The binder covered a surface where an edge near the start of the target's chain, folded as a strand, lay beside helices bearing both hydrophobic and charged side chains. The target was a RelE/ParE family toxin from Campylobacterales, and the binder was a nanobody. All structures and binding effects described here were predicted by a model, and none was measured.

Target sequence: MWSIDFVNQKAVDEFLGIPKNIRSRLTHIFELLKIQGNQLGEPHTKSLQDGFFEIRAKSSEGIARSIYCYQKGKQILILISVVKKKDKLPKSIMQIAKYRLKEFENGNN

Starting nanobody: QVQLVESGGGVVQPGRSLRLSCAASGFTFDIIQMGWYRQAPGKQRELVARILSNGYSKNYADSVKGRFTISRDNSKNTMYLQMNSLKPEDTAVYYCAAIELNTPGNEYDHWGQGTQVTVSS

A model of the two together, with the target as the first chain:
């Protein structure tokens, strides 16, 4: 069974800041990920580039997105979560995700 | 039911060390963050240290930075607080706390009953 981990405290704070109704939908997808791991696919997850993946949760209040990657030892690493009420996803999100992953990997050296 | 059981408290002289343990059991969802809090008589409960599920992301209160070290052993579902160079100001009841992945809020869902640490001459 896979584990859910967060890359840093800011990623935890972002996730906990998601409105409760939206966050519970994300948590449901996280439970599917724990069982199926990298075999879980659309419509629950979306493959991005360079080994990054996205999950999305919608409500009338907006859309939350979590960007994650798979790590050794059956680890799912949550890199960033954002909530936008009808706004476009900022294009810098992937840059932040890559930066946080790099810092995480450097801290593990 | 989730249980958090602290151990390792006691009475020590200034400059000595203690190691606190918090054993977690009975959780249904992943614990994404754990922390140590303390409350001295007549004071508000304050954060001492917290650690994420990955074991590497850690935060410390300024008053303990450089003296205390938080860690986790995920194989034992146990969190530790190594407290070095103890001062009388560290005297308090120390509580273990945890947040599960499915928490309904942004506050800690689970707390232990606490362990007393007393630092005195």
């Amino acid at each position: 069974m896979w584990s859910i981990d967060f890359v840093n405290q800011k990623a935890v704070d972002e996730f906990l800041g998601i409105p409760k109704n939206i966050r519970s939908r994300l948590t449901h997808i996280f439970e599917l990920l724990k069982i199926q791991g990298n075999q879980l696919g659309e419509p629950h997850t979306k493959s991005l580039q360079d080994g990054f993946f996205e999950i999305r949760a919608k409500s009338s209040e907006g859309i939350a997105r979590s960007i994650y990657c798979y790590q050794k030892g059956k680890q799912i690493l949550i890199l960033i979560s954002v909530v936008k009420k009808k706004d476009k996803l900022p294009k810098s999100i992937m840059q932040i995700a890559k930066y946080r992953l790099k810092e995480f990997e450097n801290g593990n050296n | 039911q989730v249980q958090l059981v602290e151990s390792g408290g006691g009475v020590v002289q200034p400059g000595r060390s203690l190691r606190l343990s918090c054993a977690a059991s009975g959780f249904t969802f992943d614990i994404i963050q754990m922390g140590w809090y303390r409350q001295a008589p007549g004071k508000q409960r304050e954060l001492v240290a917290r650690i994420l599920s990955n074991g590497y992301s850690k935060n410390y209160a300024d008053s303990v930075k450089g003296r205390f070290t938080i860690s986790r052993d995920n194989s034992k579902n146990t969190m530790y607080l190594q407290m070095n160079s103890l001062k009388p100001e560290d005297t308090a009841v120390y509580y273990c706390a945890a947040i599960e992945l499915n928490t309904p809020g942004n506050e800690y869902d689970h707390w232990g009953q606490g362990t007393q640490v007393t630092v005195s001459s």

Residues were numbered sequentially along each chain, without an antibody scheme. Of the nanobody's binding loops, CDR1 met target Phe6 and Lys34, and CDR2 followed the target from Asp5 to Val12. CDR3 set Leu101 among target Ile4, Phe6, Phe15, Thr27 and Phe30, and offered its backbone to target Arg23. Each trial mutated the best nanobody so far, the incumbent, and was compared with it.

Trial 1 changed isoleucine 32 to tyrosine, tyrosine 56 to arginine and asparagine 106 to tryptophan. By the model, the variant was far less likely to bind. Ile32 had rested on target Phe6 and Tyr56 on target Asn108, while Asn106 had grazed target Leu16. The new rings may have crowded the interface, but the variant could not be placed reliably, so the cause remained open.

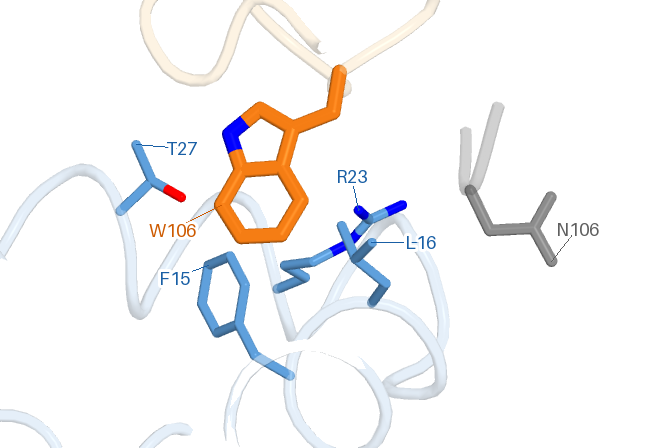
Asparagine 106 (gray) to tryptophan (orange), with the variant laid onto the earlier pose near target Phe15, Leu16, Arg23 and Thr27 (blue). Throughout, dashed lines are the polar contacts of just the one model drawn; the discussion ignores those that don't recur across predictions.

Trial 2 changed glutamine 33 to asparagine, and predicted affinity was much lower. Gln33 had hydrogen-bonded to target Gln9, whereas the variant had no dependable pose. Asparagine kept the amide but was one carbon shorter, which suggested that reach mattered here.

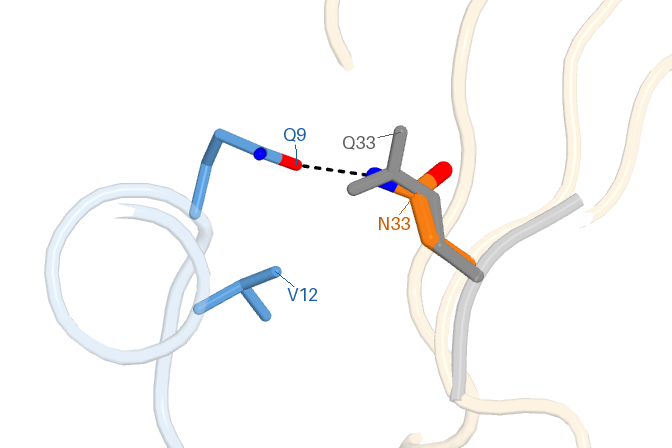
Glutamine 33 to asparagine, beside target Gln9 and Val12.

Trial 3 combined serine 57 to phenylalanine with proline 104 to glycine, a pair expected to hurt greatly. Ser57 had lightly touched target Val7, Asn8 and Gln9, and Pro104 had brushed target Lys20 and Arg23. No trustworthy complex emerged. Either a bulky ring beside the target's loop or a more flexible CDR3 could have been responsible.

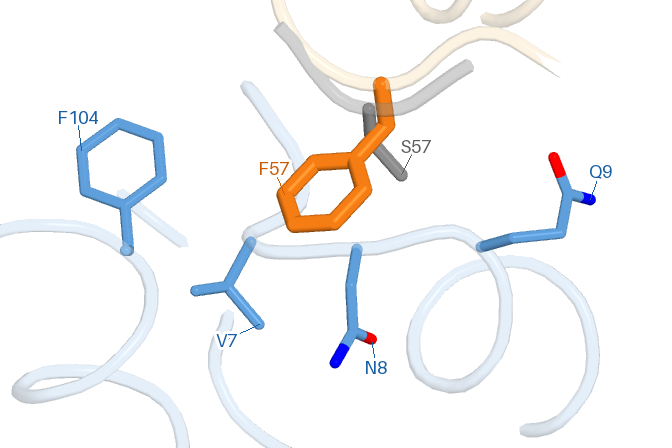
Serine 57 to phenylalanine, near target Val7, Asn8, Gln9 and Phe104.

In trial 4, proline 104 to glycine alone left predicted affinity essentially unchanged, and the incumbent stayed. Glycine skimmed target Lys20 and Arg23 just as proline had. The proline ring therefore seemed dispensable, which pointed to the binder's Phe57 as the likelier problem in trial 3.

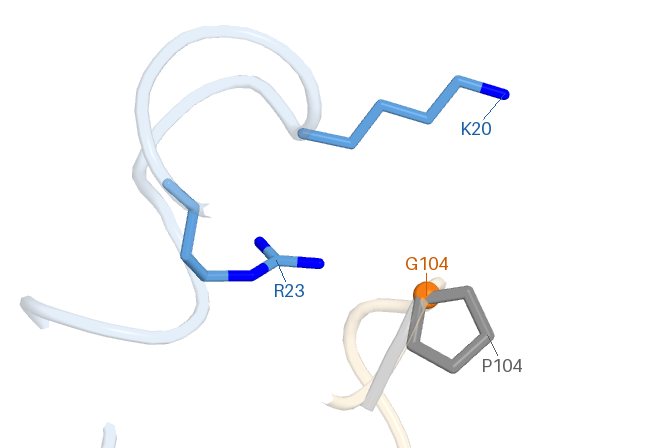
Proline 104 to glycine, beside target Lys20 and Arg23.

Trial 5 changed phenylalanine 29 to serine, serine 57 to threonine and asparagine 106 to threonine. Predicted affinity was much higher, and all three mutations passed into the new incumbent. Where Ser57 had made only glancing contact, Thr57 hydrogen-bonded to the backbone of target Val7 and lay against target Asn8. Its added methyl group may have helped orient the hydroxyl. Binder position 29 still only grazed target Glu31, and Thr106 brushed target Leu16 and Arg23. Thr57 offered the most visible explanation, although its effect was not isolated.

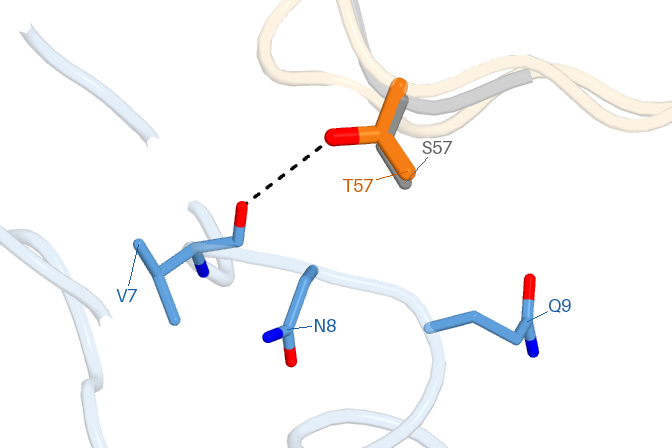
Serine 57 to threonine, beside target Val7, Asn8 and Gln9.

Trial 6 introduced asparagine 54 to aspartate, threonine 57 to alanine and glycine 105 to asparagine. Together they were expected to hurt. Asn54 had hydrogen-bonded to the backbone of target Phe6 and Val7. Asp54 bonded to target Gln75 instead and brought a negative charge close to target Asp5. Ala57 lacked the hydroxyl and lost the bond to target Val7, while Asn105 kept the backbone bond to target Arg23. Repulsion and the lost backbone bonds plausibly outweighed a new contact between binder Leu52 and target Phe6.

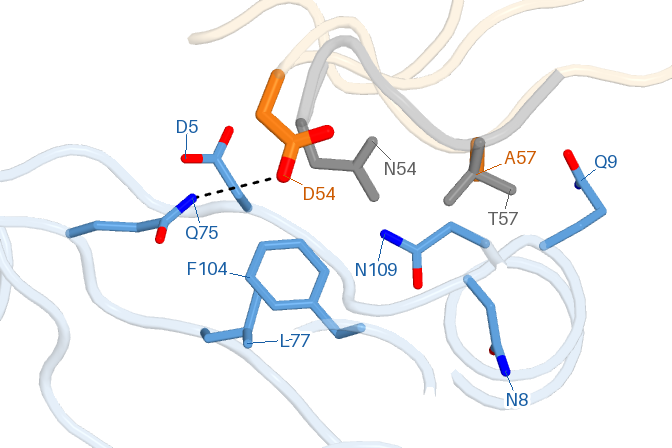
Asparagine 54 to aspartate and threonine 57 to alanine, with target residues including Asp5, Asn8, Gln75 and Phe104.

With glutamine 33 to glutamate, trial 7 produced a design that the model rated less likely to bind. Both side chains hydrogen-bonded to target Gln9, so the contacts did not explain the decline. Partly burying a charge may have cost more than burying a neutral amide of the same length.

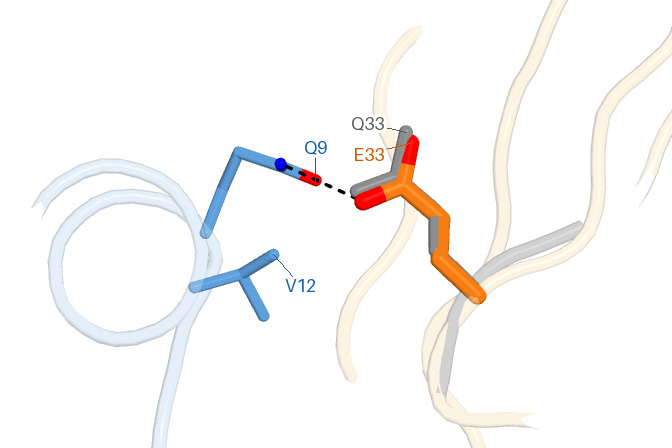
Glutamine 33 to glutamate, beside target Gln9 and Val12.

Trial 8 changed serine 29 to phenylalanine and serine 53 to phenylalanine, and predicted affinity fell sharply. The restored Phe29 leaned on target Glu31. Phe53 lay against target Ser3 and Asp5 but could not replace serine's hydrogen bond to that aspartate. Although binder Asn54 gained a backbone bond there, Tyr56 left target Phe104 and Thr57 lost its bond to target Val7, suggesting that CDR2 had shifted.

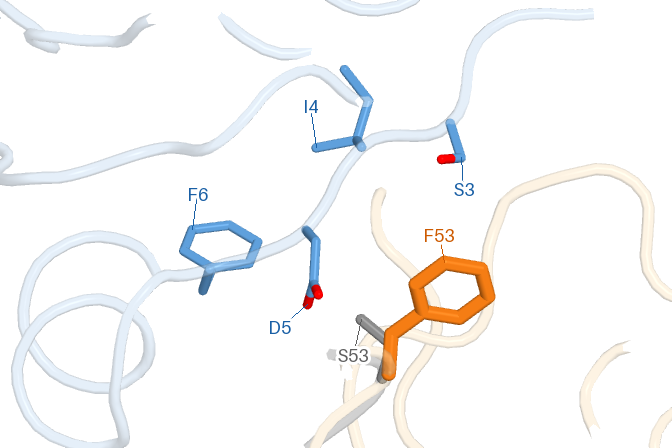
Serine 53 to phenylalanine, along target Ser3, Ile4, Asp5 and Phe6.

Trial 9 paired aspartate 30 to serine with threonine 103 to asparagine. The pair was expected to help and was carried forward. Asp30 had formed a salt bridge with target Lys34 and a hydrogen bond to the backbone of target Ile4, whereas Ser30 simply hydrogen-bonded to the lysine. Asn103 made a backbone bond to target Arg23, which Thr103 had scarcely reached in the incumbent. The salt bridge thus appeared unnecessary, though neither mutation could be credited alone.

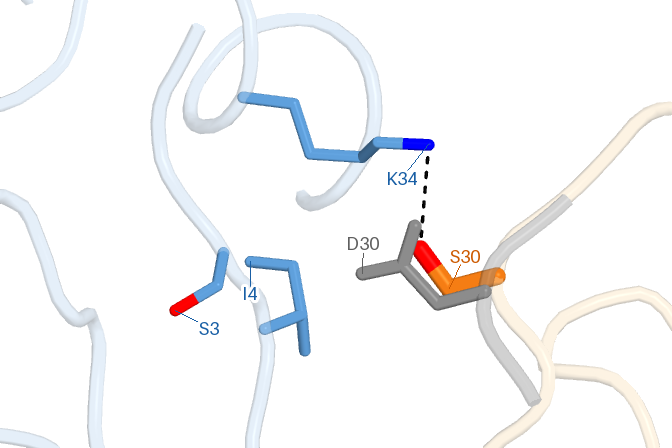
Aspartate 30 to serine, near target Ser3, Ile4 and Lys34.

Trial 10 changed glutamate 100 to serine. The variant was more likely to bind, by the model, and became the incumbent. Neither residue made lasting contact with the target, but binder Ile32 now reached target Phe15, and Asn103 settled against target Leu16. The benefit was probably indirect: a small, neutral side chain may have let CDR3 sit more snugly on the helical surface.

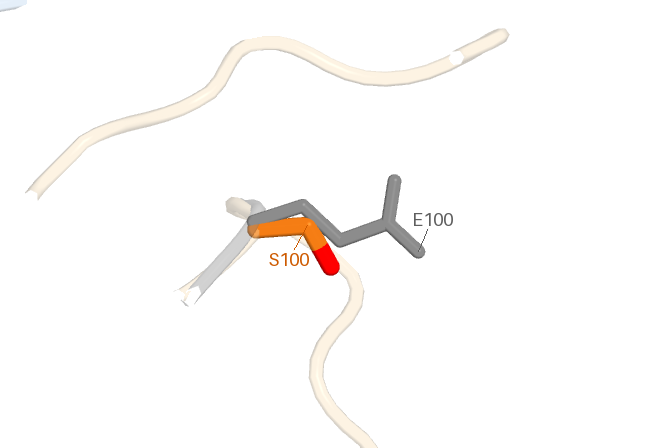
Glutamate 100 to serine, with no target residue near enough to be drawn.

Trial 11 changed asparagine 54 to tyrosine, leucine 101 to tyrosine and glycine 105 to alanine, giving far lower predicted affinity. Asn54 had bonded to the backbone of target Phe6, Leu101 had nestled among target Phe6, Phe15, Thr27 and Phe30, and the Gly105 backbone had held target Arg23. Each replacement was larger and might have overfilled its site, but without a credible pose the causes could not be separated.

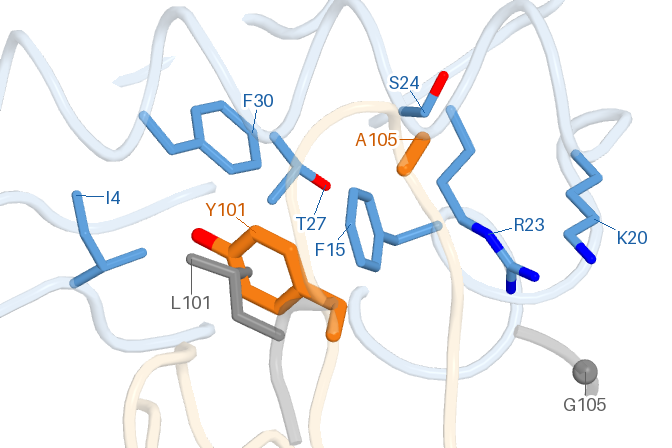
Leucine 101 to tyrosine and glycine 105 to alanine, laid onto the earlier pose near target Phe15, Arg23, Thr27 and Phe30.

In trial 12, isoleucine 32 to leucine and serine 53 to tyrosine were expected to hurt severely. Ile32 had contacted target Phe6 and Phe15, and Ser53 had hydrogen-bonded to target Asp5. The model found no convincing arrangement for the variant. A ring at binder position 53 echoed trial 8, although leucine's different branching might also have spoiled the fit.

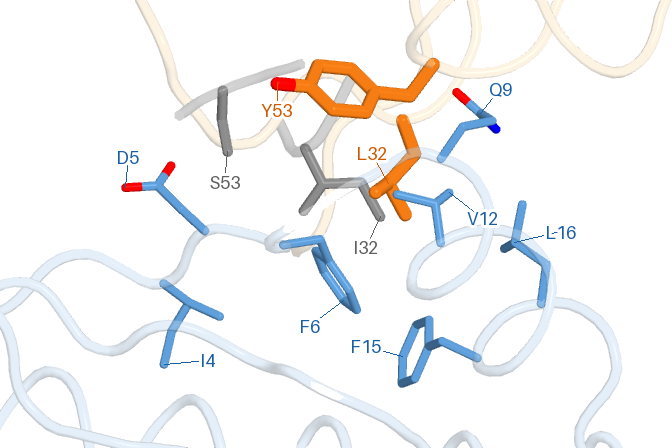
Isoleucine 32 to leucine and serine 53 to tyrosine, with target residues including Asp5, Phe6, Val12 and Phe15.

Trial 13 changed asparagine 103 to methionine, and predicted affinity was lower. Met103 kept the backbone bond to target Arg23 but, despite being more hydrophobic, no longer rested on target Leu16. Binder Ile32 also lost target Phe15, Leu101 lost target Thr27, and Gly105 lost its bond to target Arg23. The longer side chain seemed to unsettle the seating of the loop.

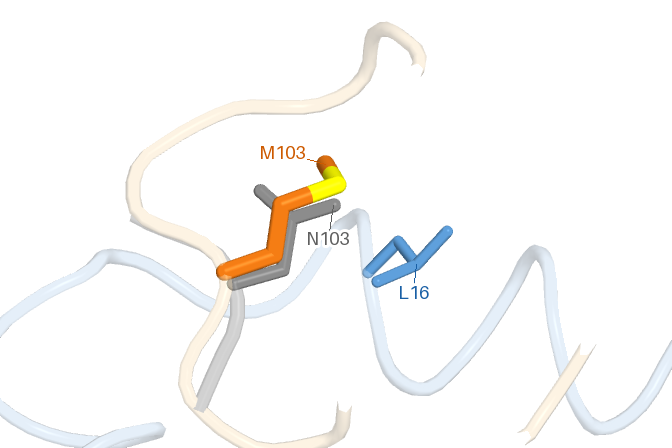
Asparagine 103 to methionine, beside target Leu16.

Trial 14 combined serine 29 to arginine, serine 30 to tyrosine and serine 53 to glutamine. The model judged binding much less likely. Arg29 merely brushed target Lys34, and Tyr30 traded the bond to that lysine for a bond and packing with target Glu31. Gln53 touched target Asp5 without hydrogen-bonding to it, and Asn103 slipped off target Leu16. Polarity alone apparently could not substitute for serine's short hydroxyl.

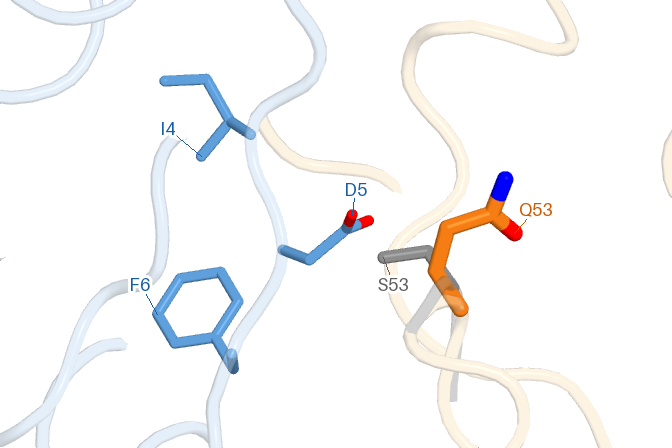
Serine 53 to glutamine, along target Ile4, Asp5 and Phe6.

Trial 15 changed serine 30 to glutamine and glutamine 33 to glycine, which lowered predicted affinity. Gln30 gave up the bond to target Lys34, lay along target Ser3 and Ile4, and bonded to the latter's backbone. Asn54 also gained a bond to the backbone of target Val7. Gly33, however, had no side chain to offer target Gln9. Given trials 2 and 7, that loss was a plausible cause.

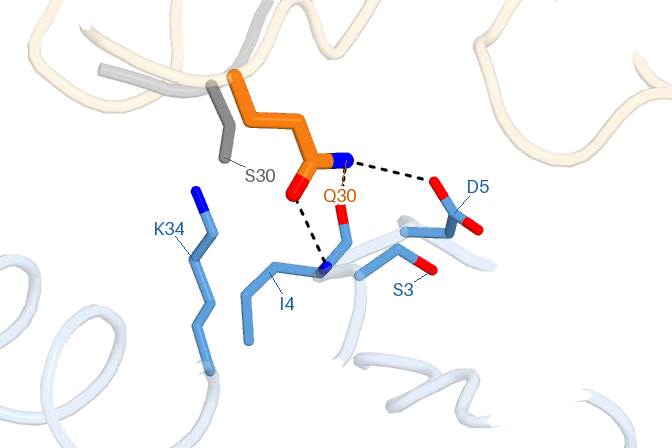
Serine 30 to glutamine, near target Ser3, Ile4, Asp5 and Lys34.

Trial 16 introduced tyrosine 56 to histidine, leucine 101 to valine and glycine 105 to threonine. The set was expected to hurt substantially. His56 preserved the contact with target Phe104, but the shorter Val101 no longer reached target Phe6, and Thr105 lost the backbone bond to target Arg23. Elsewhere, contacts formed with target Val7, Val12 and Leu16, while others with target Asp5, Gln9 and Lys34 broke. An underfilled hydrophobic site and an altered loop backbone may both have contributed.

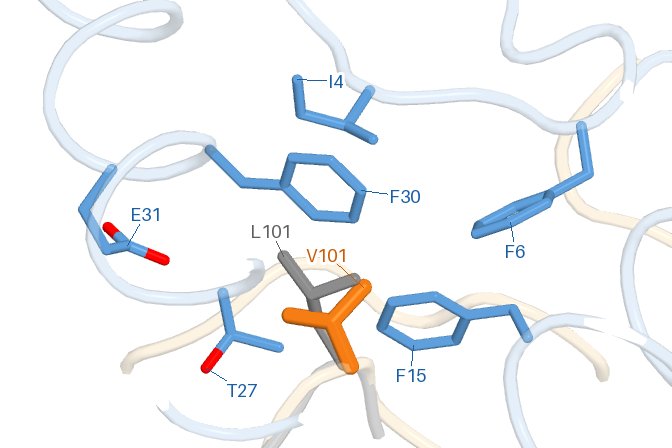
Leucine 101 to valine, among target Ile4, Phe6, Phe15, Thr27, Phe30 and Glu31.

After serine 53 to valine and asparagine 103 to aspartate in trial 17, predicted affinity was far lower. Val53 presented a nonpolar surface to target Asp5 in place of a hydrogen bond. Asp103 hardly met target Arg23 despite their opposite charges, and it lost the packing on target Leu16. Thr57 also parted from target Asn109, and Leu101 from target Thr27. Complementary charge seemed of little use without suitable geometry.

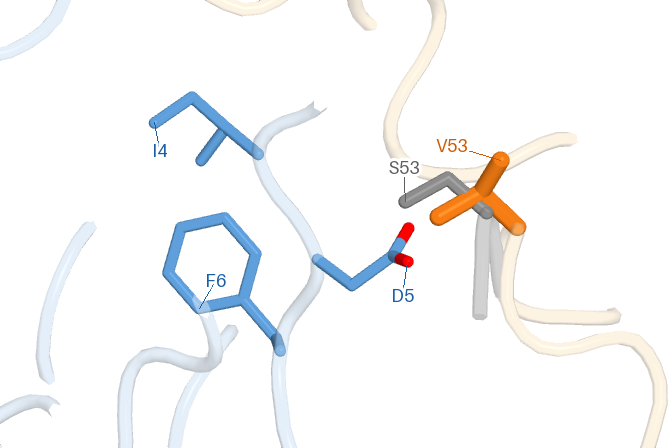
Serine 53 to valine, along target Ile4, Asp5 and Phe6.

Trial 18 changed tyrosine 56 to phenylalanine and glycine 105 to threonine, leaving the design less likely to bind, by the model. Phe56 still lay on target Phe104, but Thr105 again lost the backbone bond to target Arg23. Ile32 and Asn103 also withdrew from target Phe15 and Leu16, respectively. Branched threonine may have resisted a backbone shape open to glycine, although a role for the missing tyrosine hydroxyl was not excluded.

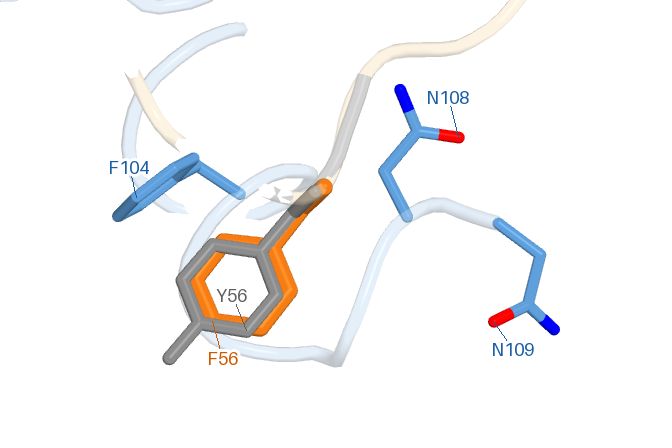
Tyrosine 56 to phenylalanine, near target Phe104, Asn108 and Asn109.

The incumbent from trial 10 was the best design overall, with a confidently modelled interface and much higher predicted affinity than the start. It carried phenylalanine 29 to serine, aspartate 30 to serine, serine 57 to threonine, glutamate 100 to serine, threonine 103 to asparagine and asparagine 106 to threonine.

Final nanobody: QVQLVESGGGVVQPGRSLRLSCAASGFTSSIIQMGWYRQAPGKQRELVARILSNGYTKNYADSVKGRFTISRDNSKNTMYLQMNSLKPEDTAVYYCAAISLNNPGTEYDHWGQGTQVTVSS

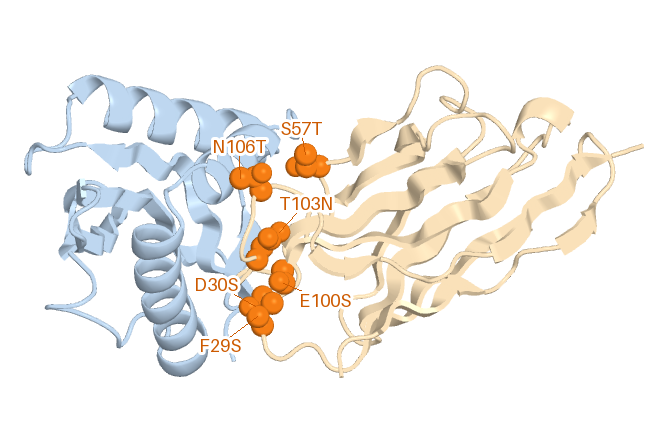
The final complex, with the target pale blue, the binder pale orange and side chains that differ from the start as orange spheres.

For this target, the predictions favored medium-sized aliphatic side chains on the hydrophobic patch: binder Leu101 among target Phe6, Phe15, Thr27 and Phe30, with Ile32 alongside. Leu52 and Ile99 added packing but were never varied. Around the patch, the preference was for neutral polar groups of suitable length: Ser53 for target Asp5, Asn54 for the backbone of target Phe6, Gln33 for target Gln9 and Ser30 for target Lys34. The favored design also had Tyr56 on target Phe104, a compact Thr57, a small neutral Ser100, and Asn103 and Gly105 presenting the CDR3 backbone to target Arg23.

Single mutations supported the choices at binder positions 33, 100 and 103, while the others tested rested on combined changes. Within that limit, the predictions argued against shortening or charging Gln33, replacing Ser53, placing an acid near target Asp5, putting a ring at binder position 57, resizing Leu101, or enlarging Asn103 or Gly105.